Client: The target is a Roadblock/LAMTOR2 domain-containing protein from Ochrophyta.

Target sequence: MSGNQANEVDEVIKELKKNKGFHGFVIMNNDGIVIRHEQMEYKTAVHHAYLVLDLCAKAKDHIRQLFEAPENEVESLRLKTSFYEMIISQHGNFTLVVVQMEEAVIPKEAAAEAEEKKAE

Starting nanobody, numbered sequentially along the chain: QVQLVESGGGLVQPGGSLRLSCAASGFTTDHYIDGWFRQDPGKEREFVAALSNTSSATAYADSVKGRFTISRDNAKNTLYLQMNNPKPEDTAVYYCARLEYFGQVSSASDYDYWGQGTQVTVSS

Backbone model:
């Protein structure tokens, strides 16, 4: 029984790793205890845990001030910084943070400028 | 076995230019951040610049913004630091480094792999 559940969790993690930008994750409980982490140091994972839980709590409080039930539940948060993207979702007593590194996209303006410079 | 090897250091006059190279070999990771750091004898390594290999996002220390440019040639698996208008305070040993774990790009302690360094001397 527990071996079958462990395989299912492992399969979900395998699917996460197939995401092109995948760059690690952390799973924590509502008390801020890190359950599992990959591609980050434990101290980084712990730092994420307490800050992410605080951020989620504040986001839920603010959304509940803006909207009435059932339209007042936060399903996920997506944060993009200069080098990383973080997708945060909460399910029951657990919070999942997925870290991604977005693939480069050549801006149209930059491509046009390069073409003009070559033409000269 | 992974390796980062810096080259291109040397003596440069203020207002001139110098380009540092860092050749990477043996790495198998797809997503990482490459950085340049510098160090005076007896001091901690100081952040200079960082570059994401996927998004081309960059960061620079305030002291080098507008003068130094970090870039990468993926075909050659080589990282560069173009040093324009160098100043005497830019004199240091320059290190390239690779951050493969999730971490702060300006924090030397977060980087996982380091080169051995190349000396840059800016004459006064």
């Amino acid at each position: 029984m527990s071996g079958n559940q462990a395989n299912e969790v492992d399969e979900v993690i395998k699917e996460l790793k197939k995401n092109k930008g995948f760059h690690g994750f952390v799973i924590m409980n509502n008390d801020g205890i890190v359950i599992r982490h990959e591609q980050m140091e434990y101290k980084t994972a712990v730092h994420h845990a307490y800050l992410v839980l605080d951020l989620c709590a504040k986001a839920k409080d603010h959304i509940r001030q803006l909207f009435e039930a059932p339209e007042n539940e936060v399903e996920s948060l997506r944060l993009k910084t200069s080098f990383y993207e973080m997708i945060i979702s909460q399910h029951g007593n657990f919070t999942l943070v997925v870290v991604q590194m977005e693939e480069a996209v050549i801006p149209k303006e930059a491509a046009a400028e390069a073409e003009e410079k070559k033409a000269e | 076995q992974v390796q980062l090897v810096e080259s291109g250091g040397g003596l440069v006059q203020p207002g001139g230019s110098l380009r540092l190279s860092c050749a990477a070999s043996g790495f198998t990771t797809d997503h990482y951040i490459d950085g340049w750091f510098r160090q005076d004898p007896g001091k901690e390594r100081e952040f200079v610049a960082a570059l994401s290999n996927t998004s081309s996002a960059t960061a620079y220390a305030d002291s080098v913004k507008g003068r130094f440019t970090i870039s990468r040639d993926n075909a050659k698996n080589t990282l560069y630091l173009q040093m324009n208008n160098p100043k005497p305070e830019d004199t240091a040993v320059y290190y390239c480094a690779r951050l493969e774990y999730f971490g702060q790009v300006s924090s030397a302690s977060d980087y996982d792999y380091w080169g051995q360094g190349t000396q840059v001397t800016v004459s006064s």

Consultant: Every structure and binding effect here is a computational prediction, with no experimental measurement behind it.

Client: What happens if the binder takes S to I at position 55 and Y to F at position 101?

Consultant: S55 in CDR2 only grazes target E102 and A104, while Y101 in CDR3 rests against target Q39, M40 and E41. The pair is predicted to destabilize the complex greatly. No reliable binding arrangement emerges. Losing a hydroxyl near polar residues or adding a greasy group near acidic ones could be responsible, but the edits cannot be separated.

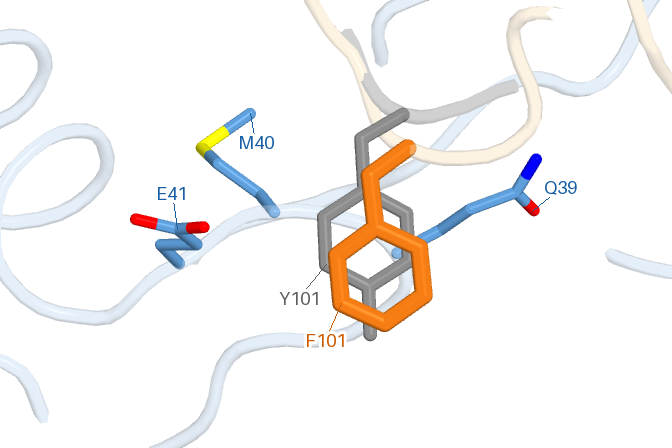
Y to F at position 101 beside target Q39, M40 and E41, with the old side chain gray, the new one orange and target residues blue. Here and below, any dashes link polar atoms that lie close in one sampled model; only those that persist from model to model count as bonds in the text.

Client: What about H to L at position 31?

Consultant: H31 in CDR1 hydrogen-bonds to target E103 and the backbone of target K20, and touches target M101. This edit is predicted to stabilize the complex, and the variant becomes the incumbent. L31 lies against target G21 instead. Binder I33 loses target M101, and binder T54 loses a backbone hydrogen bond to target A104. Those losses do not explain a gain, though leucine may cover the glycine without having polar atoms to strip of water.

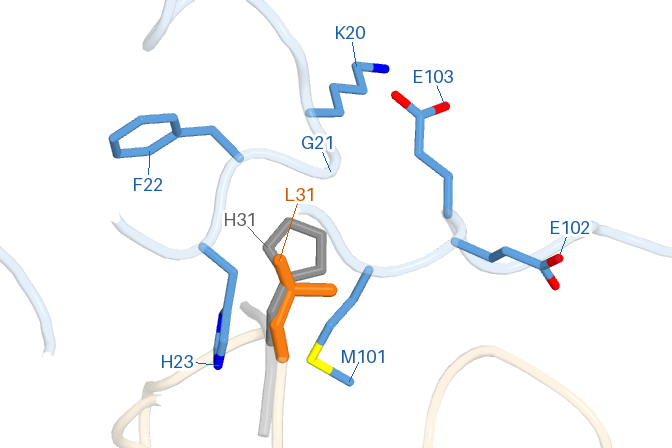
H to L at position 31, with target K20, G21, M101 and E103.

Client: With L31 in place, how do T to S at position 54 and S to N at position 55 fare?

Consultant: Both lie in CDR2, where T54 hydrogen-bonds to the backbone of target E102 and touches target E103, and S55 now contacts E102. Predicted stability is essentially unchanged, so the incumbent stays. S54 only skims target residues 102 to 104, and N55 has no lasting partner. However, binder S56 gains a hydrogen bond to E102 and binder I33 regains target M101, which may offset the losses.

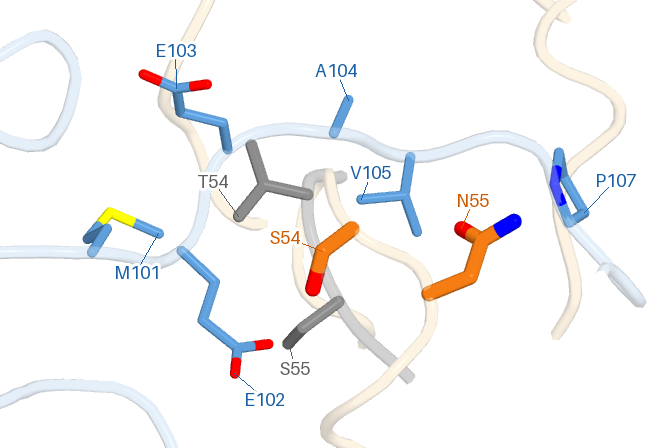
T to S at position 54 and S to N at position 55, near target E102, E103 and A104.

Client: Take L to Y at position 99 with Y to F at position 101.

Consultant: In the incumbent's CDR3, L99 brushes target Y84, and Y101 meets target Q39 and M40. The combination is predicted to destabilize the complex severely, leaving its placement uncertain. A ring at 99 may crowd Y84. Phenylalanine at 101 is also suspect, having appeared in an earlier setback, but again it has company.

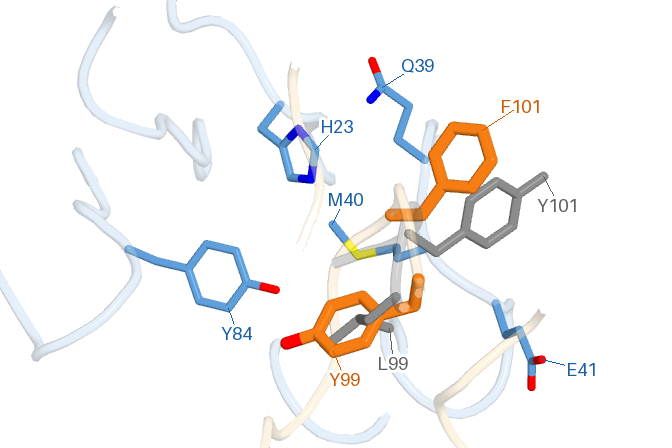
L to Y at position 99 and Y to F at position 101, laid onto the earlier design's pose near target Q39, M40 and Y84.

Client: And T to S at position 54 with V to G at position 105?

Consultant: T54 holds the target's E102 backbone and touches E103, while binder V105 in CDR3 leans on target F83. Together the edits are predicted to destabilize the complex sharply. The binder finds no dependable position. Since S54 is tolerated in an earlier variant, I suspect the glycine, which removes nonpolar cover from F83 and can loosen a loop.

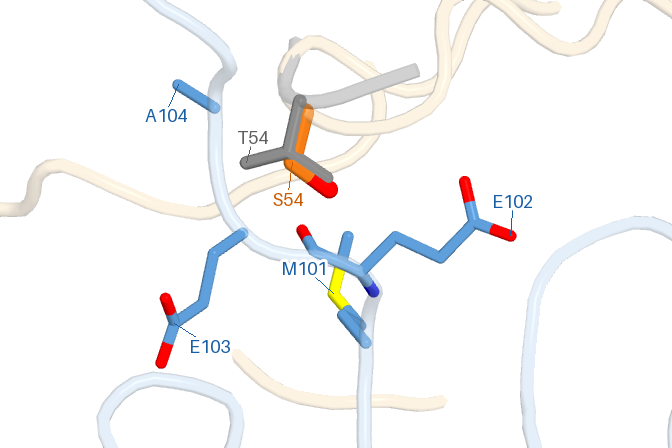
T to S at position 54, laid onto the earlier design's pose beside target E102, E103 and A104.

Client: Suppose we combine L to I at position 31, A to I at position 57 and F to I at position 102.

Consultant: L31 touches target G21, and A57 in CDR2 touches target F83. F102 in CDR3 shares a backbone hydrogen bond with target Q39 and sits among target M40, T44, H48, Y84 and V99. This variant is predicted to destabilize the complex heavily, and its docking is unresolved. Isoleucine might be too large at 57 or the wrong shape at either other site.

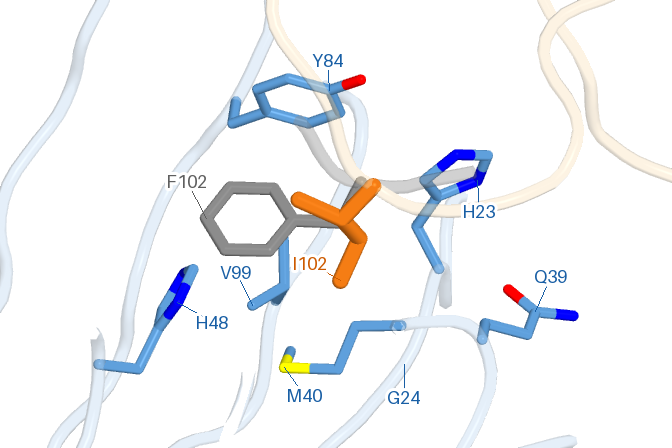
F to I at position 102, among target Q39, M40, H48, Y84 and V99.

Client: What do S to R at position 52 and Y to G at position 101 do?

Consultant: S52 in CDR2 adjoins target F83, and Y101 lies along target Q39 and M40. They are predicted to destabilize the complex by a wide margin. R52 hydrogen-bonds to the F83 backbone and touches F83 and target M101, which binder I33 also reaches. G101, however, only grazes target H23, Q39 and Y84. The new contacts may not repay the lost side chain at 101, or the cost of placing a charge against nonpolar residues.

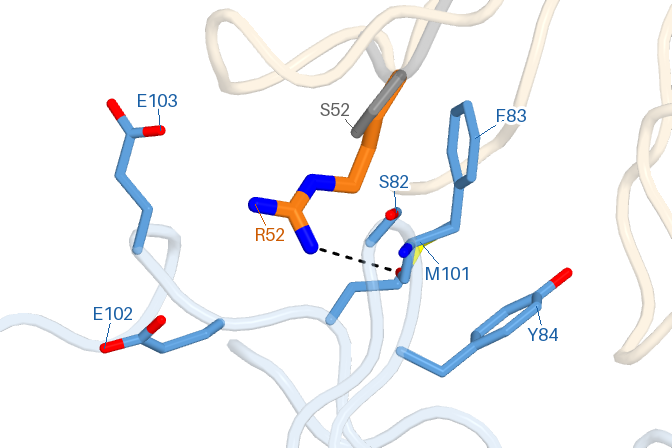
S to R at position 52, with target S82, F83, Y84 and M101.

Client: How about L to R at position 31, T to S at position 54 and A to S at position 57?

Consultant: On the target, L31 covers G21, T54 engages E102 and E103, and A57 meets F83. The trio is predicted to destabilize the complex, plainly but not drastically. R31 forms a salt bridge with target E103, hydrogen-bonds to the target's K20 backbone, and touches its H23 and M101. S57 keeps F83 and bonds to the backbone of target S82, while S54 retains only faint contacts. Exposed polar bonds compete with water, which may be why adding them brings no net gain.

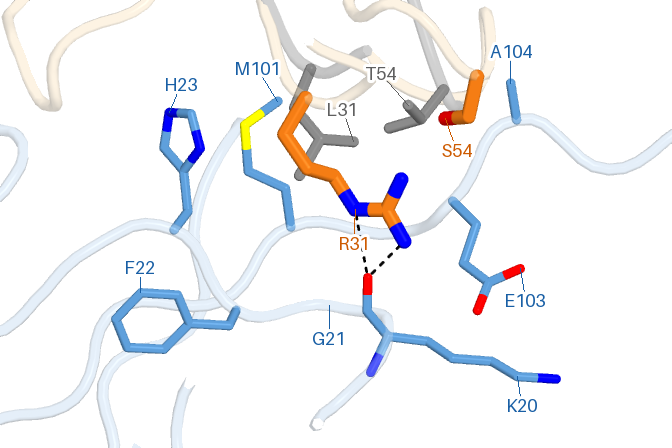
L to R at position 31 and T to S at position 54, with target K20, H23, M101 and E103.

Client: Consider Y to W at position 32, I to L at position 33 and Y to I at position 101.

Consultant: In CDR1, Y32 lightly touches target M101, and I33 sits against target F83 and Y84. Y101 contacts target Q39 and M40. These edits are predicted to destabilize the complex greatly, with no trustworthy geometry to inspect. Added bulk at 32 or altered branching at 33 or 101 could each spoil the fit.

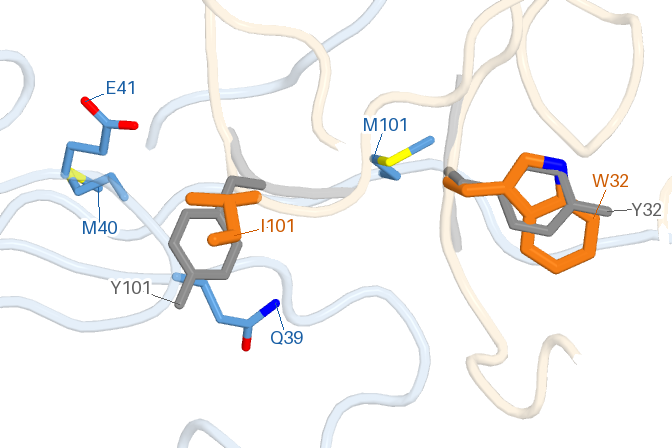
Y to W at position 32 and Y to I at position 101, laid onto the earlier design's pose near target Q39, M40 and M101.

Client: What about G to F at position 103 alone?

Consultant: G103 in CDR3 hydrogen-bonds through its backbone to target Y84. Replacing it is predicted to destabilize the complex severely, and no convincing arrangement remains. This loss belongs to one edit. The ring probably lacks room, or the loop needs a bend that glycine adopts most easily.

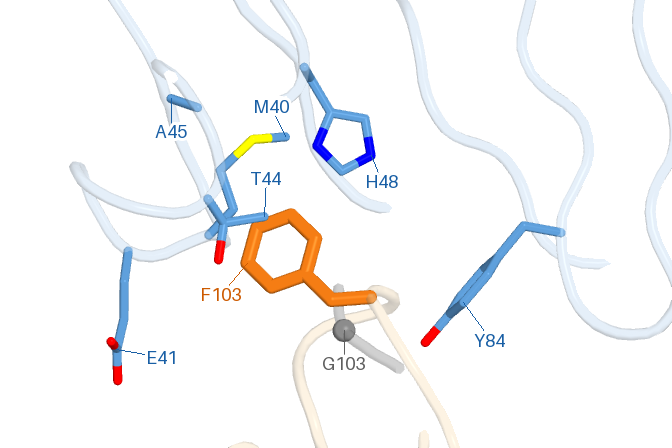
G to F at position 103, laid onto the earlier design's pose among target M40, T44, H48 and Y84.

Client: And T to R at position 54, L to W at position 99 and F to Y at position 102?

Consultant: T54 contacts target E102 and E103, L99 skims target Y84, and F102 occupies the patch around target M40, Y84 and V99. The set is predicted to destabilize the complex sharply. Its binding mode is uncertain. All three side chains grow, so crowding is plausible, as is an unpartnered hydroxyl at 102.

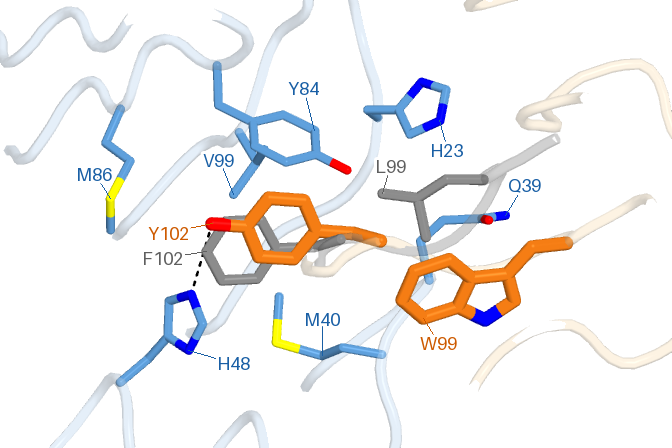
F to Y at position 102 and L to W at position 99, with target M40, H48, Y84 and V99.

Client: What comes of L to Y at position 31 with F to P at position 102?

Consultant: L31 rests on target G21, while F102 combines its nonpolar contacts with the backbone bond to target Q39. The pair is predicted to destabilize the complex heavily and yields no credible placement. Proline lacks a backbone NH and restricts loop shape, though tyrosine's bulk at 31 could also contribute.

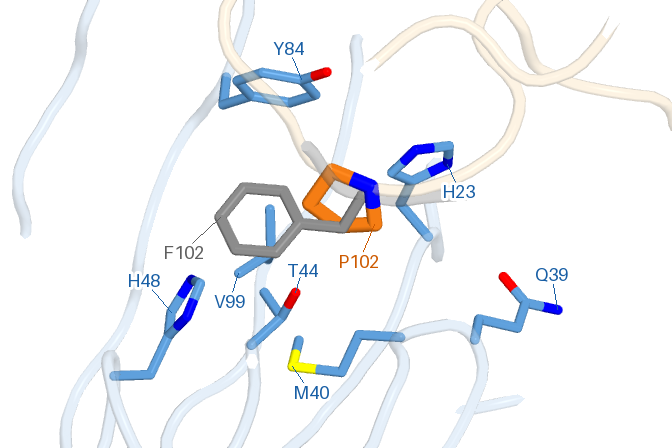
F to P at position 102, with target Q39, M40, Y84 and V99.

Client: What does F to P at position 102 do by itself?

Consultant: F102 again starts with its bond to target Q39 and its contacts with target M40, T44, H48, Y84 and V99. Proline alone is predicted to destabilize the complex greatly. P102 touches target H23, Y84 and V99, but the other contacts and the Q39 bond disappear. Binder T54 regains its backbone bond to target A104, evidently too little to compensate. I infer that the backbone pairing with Q39 matters.

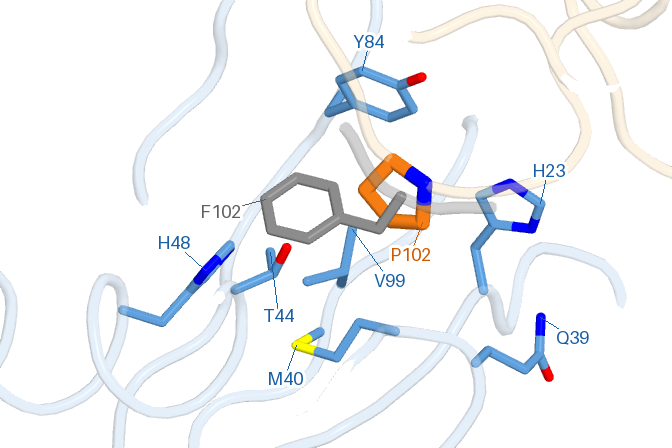
F to P at position 102, beside target H23, Q39, Y84 and V99.

Client: And F to K at position 102?

Consultant: The ring being replaced lies in that same largely nonpolar patch, by target M40, Y84 and V99. Lysine is predicted to destabilize the complex severely, with no settled docking. It could make the same backbone bond, so the likelier problem is burying a positive charge there.

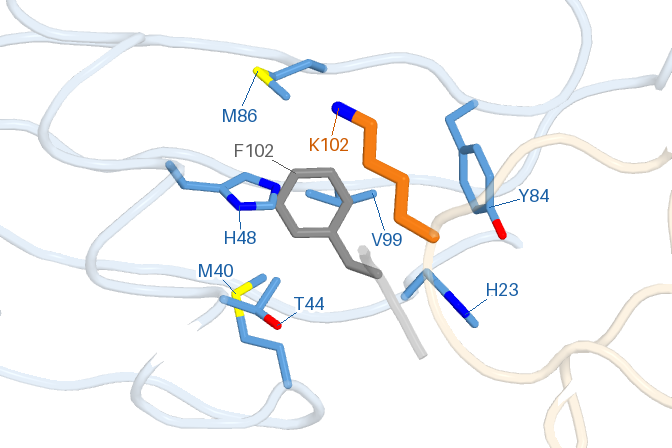
F to K at position 102, among target M40, H48, Y84 and V99.

Client: How do N to S at position 53 and T to S at position 54 fare?

Consultant: N53 in CDR2 only brushes target M101, and T54 bonds to the target's E102 backbone and touches E103. This variant is predicted to stabilize the complex and becomes the incumbent, carrying both serines alongside L31. S54 keeps those contacts and adds target A104, while S53 skims M101 and A104. Elsewhere, binder I33 regains M101, binder A50 meets target F83, and binder S56 hydrogen-bonds to E102. Smaller side chains may let CDR2 settle closer. S54 brings no gain in its other combinations, so S53 or the pairing may be what counts.

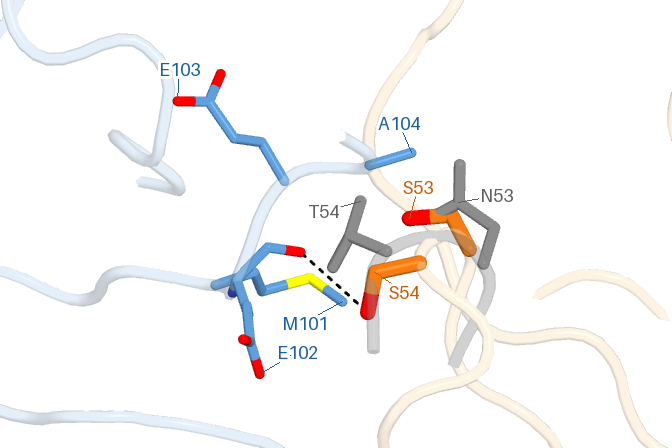
N to S at position 53 and T to S at position 54, beside target M101, E102, E103 and A104.

Client: What about S to N at position 55, Y to L at position 101 and F to V at position 102?

Consultant: S55 now has no persistent partner, and Y101 touches target Q39, M40 and E41. F102 keeps its Q39 bond and its broad patch of contacts. The three edits are predicted to stabilize the complex, giving a new incumbent. N55 stays unengaged, and L101 touches only Q39. V102 preserves the backbone bond and target M40, Y84 and V99, but gives up target T44 and H48. The contacts do not explain the gain, although the two smaller neighbors may seat CDR3 better together. Evidently neither position requires an aromatic ring in this combination.

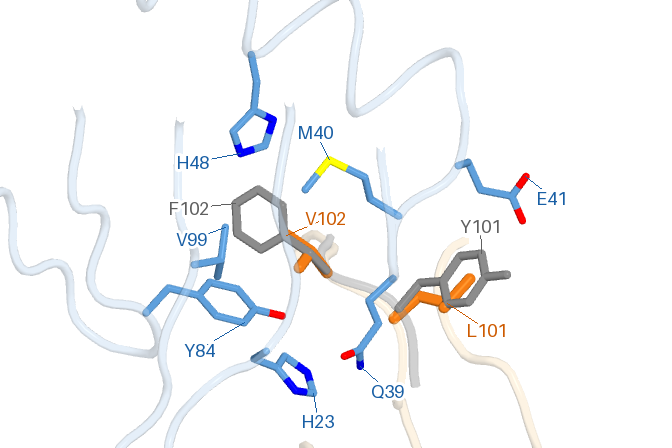
Y to L at position 101 and F to V at position 102, with target Q39, M40, Y84 and V99.

Client: Which design is best overall?

Consultant: That incumbent, which carries L31, S53, S54, N55, L101 and V102. Its interface is modelled with confidence, and its predicted stability is far above the start.

Final sequence: QVQLVESGGGLVQPGGSLRLSCAASGFTTDLYIDGWFRQDPGKEREFVAALSSSNSATAYADSVKGRFTISRDNAKNTLYLQMNNPKPEDTAVYYCARLELVGQVSSASDYDYWGQGTQVTVSS

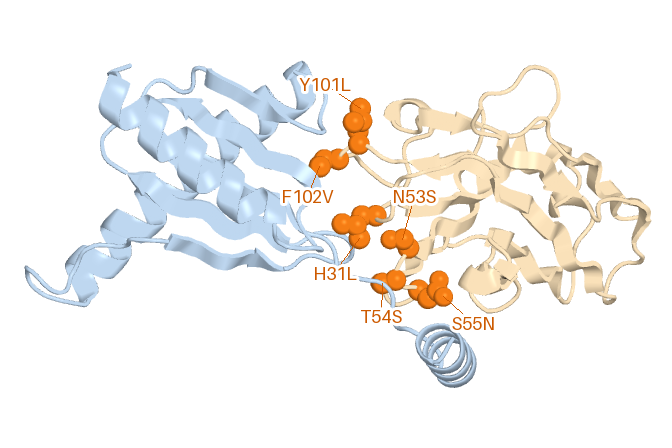
The whole final complex, with the target pale blue, the binder pale orange and side chains that differ from the start as orange spheres.

Client: So what does this target want from a binder?

Consultant: The predictions favor small or aliphatic side chains around target F83, supplied by binder I33, A50, S52, A57, A59 and V105. They favor leucine at binder 31 against target G21 and M101, and small polar CDR2 residues, with S54 and S56 meeting target E102.

In CDR3, they favor keeping three backbone hydrogen bonds: binder E100 to target H23, V102 to target Q39, and G103 to target Y84. Binder 102 suits a nonpolar side chain against target M40, Y84 and V99, either phenylalanine or, alongside L101, valine.

The clearest things to avoid are proline or lysine at binder 102 and phenylalanine at 103. Large rings at 99, glycine at 101 or 105, and arginine at 31, 52 or 54 also look unfavorable, though they appear only in combined edits. Overall, the predictions favor a compact fit with those backbone bonds intact over simply adding contacts.